The target is the Inhibitor I9 domain of subtilisin-like protease CPC735_012930 from Coccidioides posadasii.

Target sequence: SYIVVMKDGTSSSDLKSHMNWAANVHHGNLAKQGPSRSIGFQFSFDIGGWRGYSGKFDNDTLNAIVNNAHVKYVEPDRM

Starting minibinder: MSREERARQFVRILRRVAERMAEEKRAQGIDVDEEVEVTLPPDLAVRLRLRRRGGSSISIEVSGREAFAAALQ

All structures and effects on binding described here are computational predictions, not measurements.

The sequence containing Q9A, L14V and L44M is predicted to bind slightly more tightly than the starting design, which has no reliable placement on the target. In the binder's first helix, A9 now rests on target F43 and V14 on target I47, while M44, in a loop, makes no lasting contact. Small nonpolar side chains may let the helix settle against these hydrophobic residues, although no swap is isolated. This candidate becomes the working design, the best so far and the basis for further swaps.

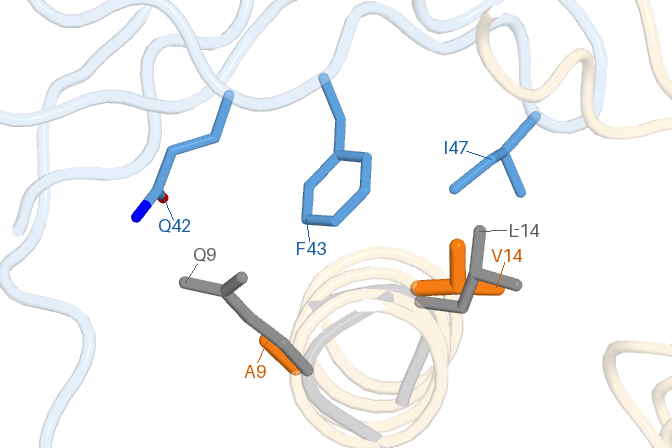
Q9A and L14V beside target Q42, F43 and I47, with old side chains in gray, new ones in orange and target residues in blue. In every panel, a dashed line is a polar contact in that particular model; the discussion ignores those that don't recur across predictions.

On this prediction, A9Q, V14A and V17I would leave binding about the same. Binder Q9 trades packing on target F43 for a hydrogen bond to Q42, A14 only grazes target I47, and I17 keeps valine's contacts with target F45 and I47. The pose shifts, giving binder R16 a salt bridge to target D77 but separating binder I13 from target F45. Gains and losses may cancel, and the working design stands.

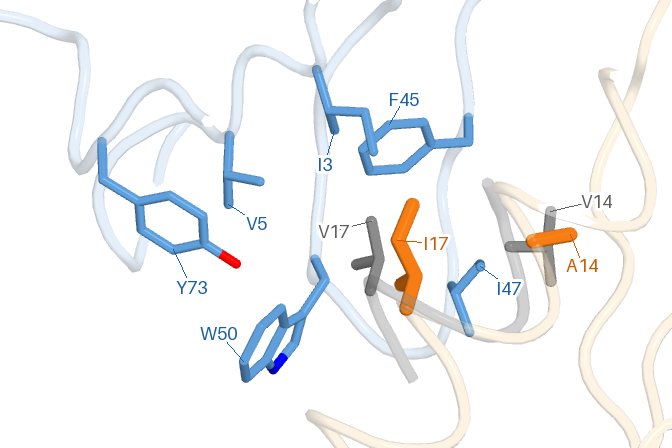
V17I and V14A with target V5, F45, I47 and W50.

With A18L and E37H, predicted binding stays put. In the first helix, L18 packs against target I47, which alanine hardly reaches, while position 37 in the first strand stays off the target. Binder I60 and V62 also gain packing, and binder I13 moves from target F45 to S54. The added contact brings no evident benefit, and neither swap is kept.

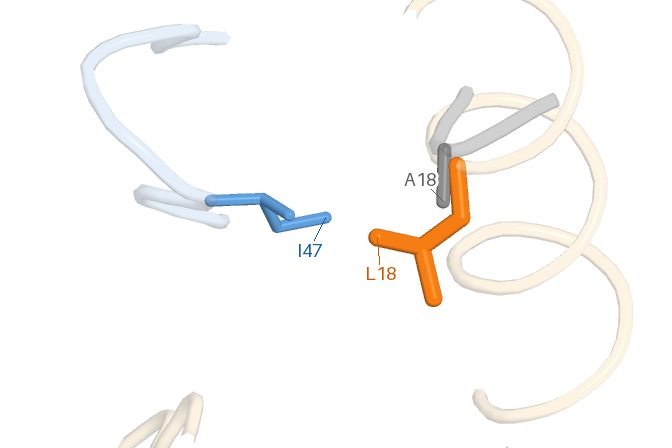
A18L next to target I47.

Modelled binding after R6Y, V14Y and R20V is worse than that of the working design, and the binder has no dependable pose. Binder R20 normally lies against target W50 and Y73 and forms a salt bridge with E75; valine has neither its reach nor its charge. Tyrosine may also be too bulky where binder V14 meets target I47. Binder R6 has only a marginal contact with target F43 to lose.

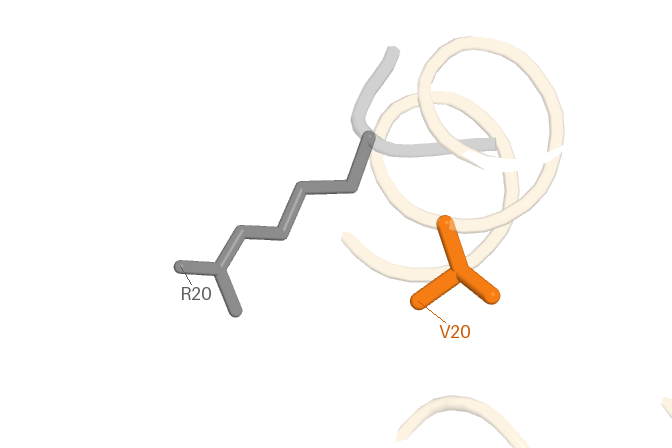
R20V, with the previous binder laid onto the new pose.

F10L, I13L and V17L are expected to weaken the complex. In the working design these helix positions cover a hydrophobic patch: F10 meets target F43, I13 meets target I3, F43 and F45, and V17 meets target F45 and I47. The leucine candidate cannot be placed reliably. Because all the swaps preserve nonpolar character, shape probably matters at one or more of these positions.

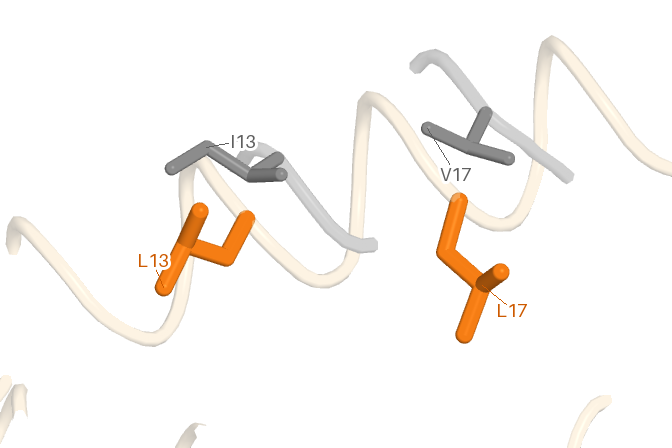
I13L and V17L, with the earlier binder superimposed on the new pose.

The combination of R20Y, E37V and T39H seems to hurt predicted binding severely, leaving no clear docking position. Binder E37 and T39, in the first strand, have no stable target contacts beforehand, which points tentatively to R20Y. Tyrosine could pack against target W50 and Y73 but cannot replace the salt bridge to E75. An effect of the strand swaps on the fold remains possible.

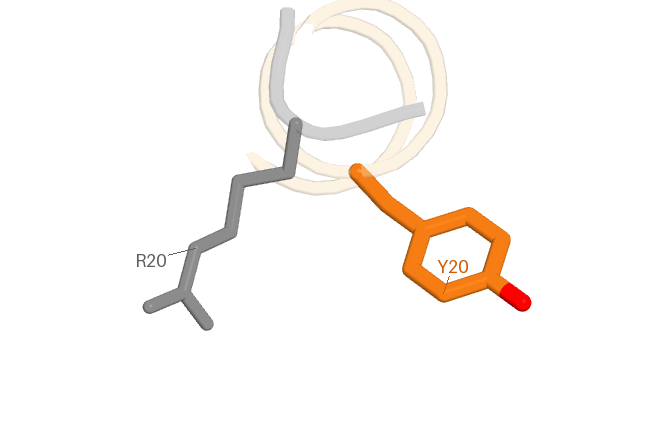
R20Y in an overlay of the previous binder on the new pose.

The candidate containing R6L and R12N is predicted to bind more loosely, and its placement is uncertain. In the first helix, R6 only brushes target F43, whereas R12 forms a salt bridge with target D77. A short, neutral asparagine cannot keep that charge pair, which is a plausible cause of the decline.

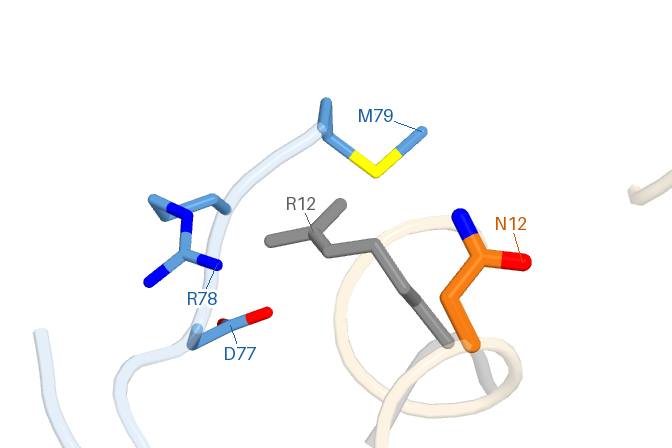
R12N with target D77, R78 and M79.

As modelled, V17W and R20W would make binding weaker. No convincing pose emerges. Tryptophan may crowd the site where binder V17 fits against target F45 and I47, and at binder position 20 it removes the positive charge that pairs with target E75. Added aromatic bulk does not help in this combination, even opposite an aromatic surface.

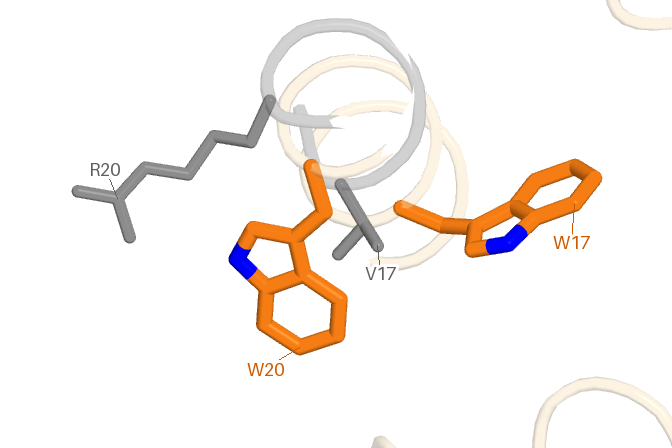
V17W and R20W, with the earlier binder laid over the new pose.

When I13E, V17I and R20Q are made together, computed binding goes down and the pose becomes unreliable. I13E puts a negative charge where the helix meets nonpolar target I3, F43 and F45, and R20Q gives up the salt bridge to target E75. Both are likelier causes than V17I, which is tolerated in an earlier combination.

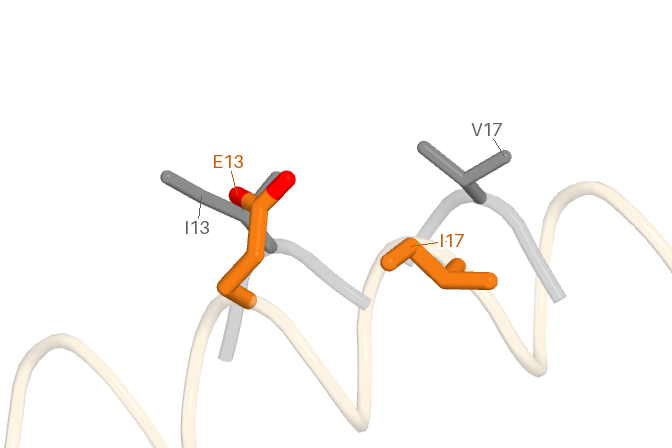
I13E and V17I, with the previous binder aligned to the new pose.

Predicted binding after A9L, M21I and P41H falls below that of the working design, with no settled placement. Leucine may be too large where binder A9 meets target F43, and branched isoleucine may not follow the path of flexible M21 across target I47, G48 and W50. Binder P41 has no regular contact to lose. The working design still carries only Q9A, L14V and L44M.

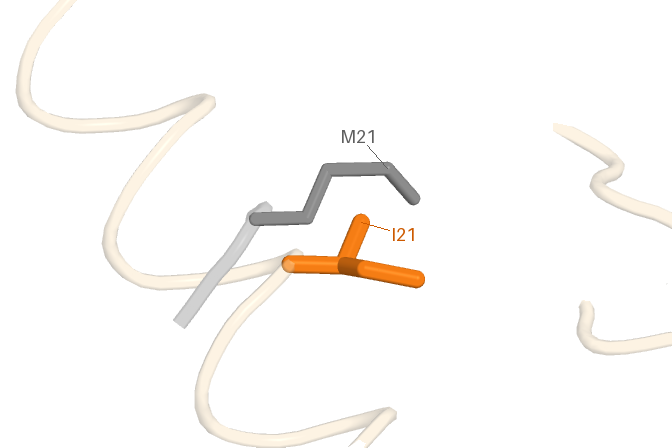
M21I, with the earlier binder overlaid on the new pose.

M21R, L40A and P41E are expected to strengthen the complex. Binder R21 retains methionine's packing on target I47, G48 and W50 and adds a hydrogen bond to the G48 backbone. Arginine appears to suit this site because its long stem can pack while its tip donates a hydrogen bond. In the first strand, A40 now lightly touches target S44, and E41 target Q42 and F43, so the credit may be shared. All three swaps enter the working design.

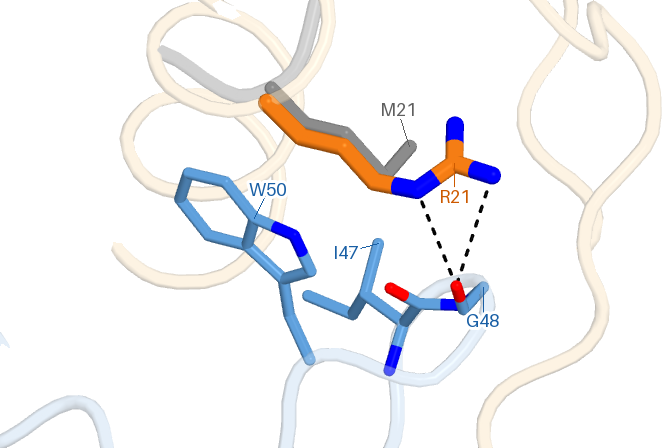
M21R beside target I47, G48 and W50.

The pair A18M and V38R seems to hurt binding in the model. Binder M18 engages target I47 no better than alanine, while R38, in the first strand, loses valine's packing on that residue. The pose shifts, taking binder R6 and A9 off target F43 and binder I13 off target F45, and bringing binder R16 near the like charge of target R78. A charged side chain is probably a poor partner for target I47, and the swaps are dropped.

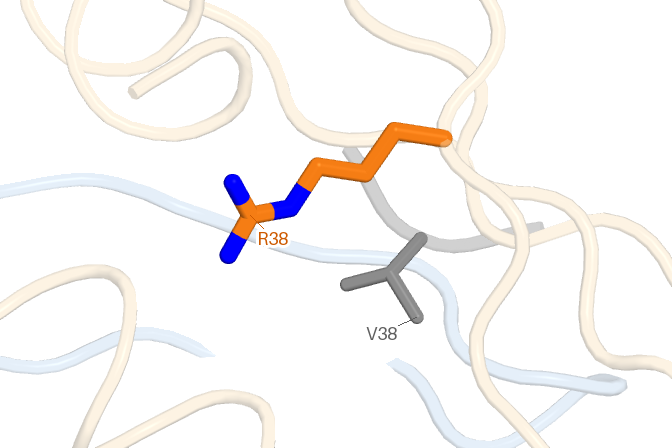
V38R, with the previous binder superimposed on the new pose.

The sequence containing E35R, E41P and M44L is predicted to bind about as tightly as the working design. Binder position 35 remains off the interface, the restored P41 packs on target F43, and L44 skims the same ring. Binder R16 gains a salt bridge to target D77 and binder E37 a backbone hydrogen bond to target G48, without evident benefit. The result suggests that E41 is not essential to the earlier gain. None of the swaps is retained.

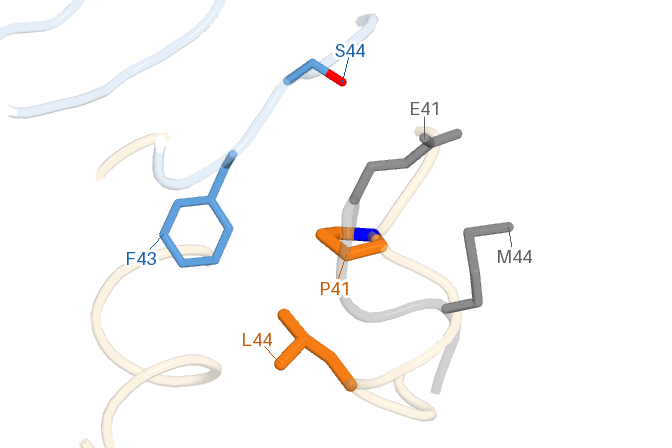
E41P and M44L with target F43 and S44.

By this calculation, V17L, V36R and E41F would make binding much weaker, with no trustworthy pose. Binder V17 sits against target V5, F45 and I47, whereas strand residues V36 and E41 make only glancing contacts. Both candidates containing V17L fare poorly, so leucine may fit this site badly, although it is never tested alone. V36R also introduces charge near target I47.

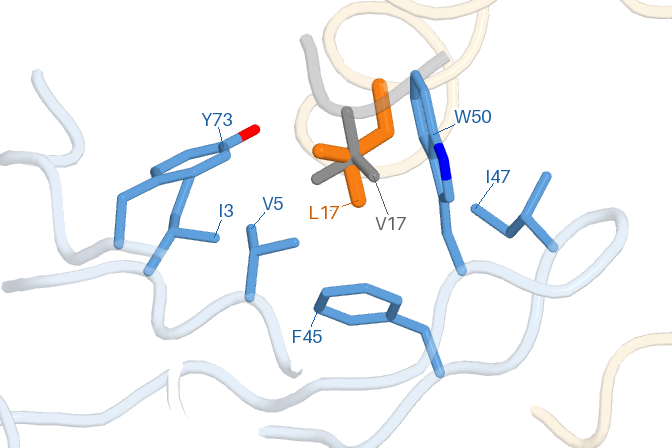
V17L with target I3, V5, F45, I47, W50 and Y73.

With I13A and E41P, predicted binding drops sharply and the binder loses its defined position. Binder I13 spans target I3, F43, F45 and D77, a surface that alanine is too small to cover. Since proline at position 41 is tolerated in earlier designs, the loss of the isoleucine is the likely cause.

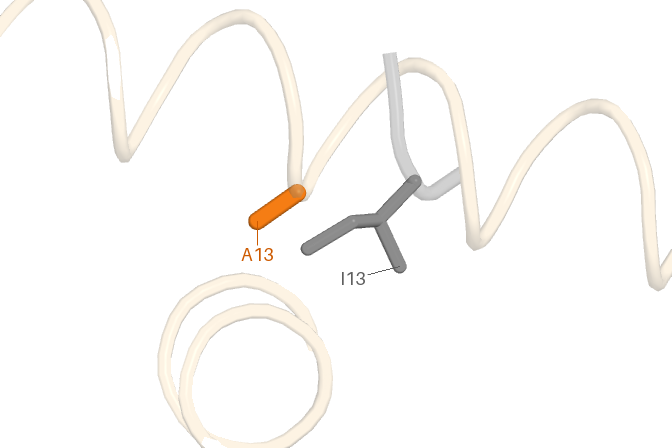
I13A in an overlay of the earlier binder on the new pose.

Computed binding after R26L, E37P and T39E is far worse than that of the working design, and no reliable pose remains. The old contacts do not explain this: binder R26 and T39 have no steady partner, and E37 just reaches target D46. Proline lacks a backbone hydrogen-bond donor and may disrupt the first strand.

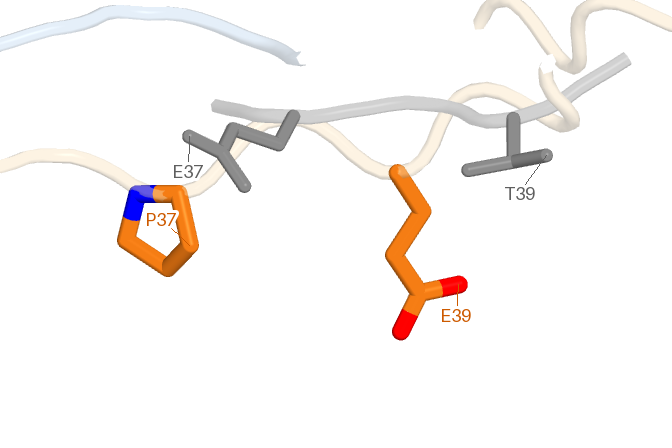
E37P and T39E, with the previous binder laid onto the new pose.

V38A, T39E and V62I are expected to loosen the complex. Shortening binder V38 reduces its packing on target I47 to a light touch, E39 brings a negative charge toward target D46, and I62, in the fourth strand, stays clear of the target. Binder E41 gains contacts with target F43 and S44, but binder R6 and A9 leave F43. Both candidates that replace V38 decline, suggesting that its packing matters in this pose. The working design is unchanged.

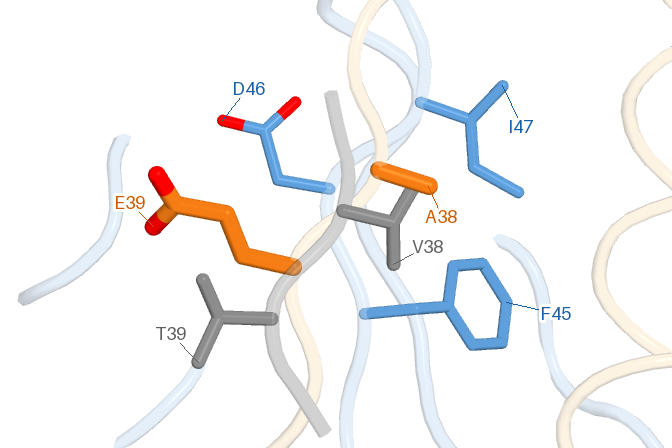
V38A and T39E beside target F45, D46 and I47.

The pair F10I and P42T seems to help predicted binding. Binder I10 packs on target F43 as phenylalanine does, and position 42, in the first strand, has no stable contact either way. The pose shifts, however: binder L50 and I60 now pack on target I47, and binder E61 pairs its backbone with that of target D46. This apparently outweighs the lost packing of binder R6 and A9 on target F43 and of binder I13 on target F45. Either the smaller side chain or the removal of proline could permit the move, and both swaps are kept.

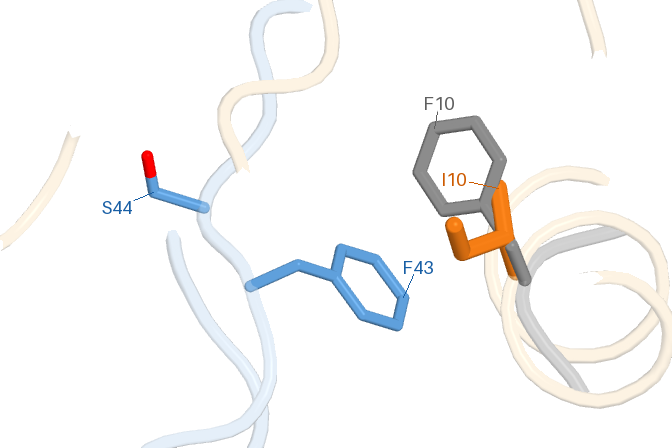
F10I with target F43 and S44.

The best design overall carries Q9A, F10I, L14V, M21R, L40A, P41E, P42T and L44M. It is predicted to bind far better than the starting design, with moderate confidence in the modelled interface.

Final sequence: MSREERARAIVRIVRRVAERRAEEKRAQGIDVDEEVEVTAETDMAVRLRLRRRGGSSISIEVSGREAFAAALQ

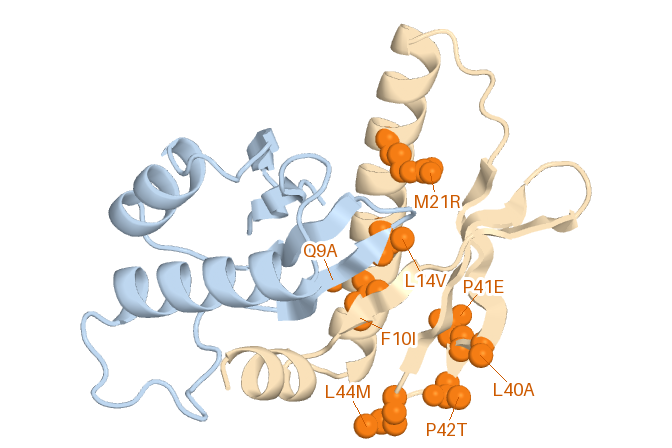
The whole final complex, with the target in pale blue, the binder in pale orange and side chains that differ from the start as orange spheres.

The predictions favor a helix that presents compact, branched nonpolar side chains to target I3, V5, F43, F45 and I47. Binder I10, I13, V14 and V17 fill this role. Long charged side chains border them: R12 pairs with target D77, R16 and R20 with target E75, and E24 with target K72. Binder R20 and R21 also pack on target W50, and R21 hydrogen-bonds to the backbone of target G48.

Beyond this helix, the favored pose pairs the backbones of binder E61 and S63 with target D46 and S44. Hydrophobic side chains surround that pairing, with binder L50 and I60 on target I47, V62 on target F43, F68 on target M19 and F41, and L72 on target N20.

Because every candidate combines swaps, the cautions for individual positions are inferences. The predictions disfavor shrinking or charging binder I13, placing leucine or tryptophan at position 17, and removing the positive charge of R12 or R20. They also argue against proline at position 37 and against a small or charged replacement for V38 where it packs on target I47.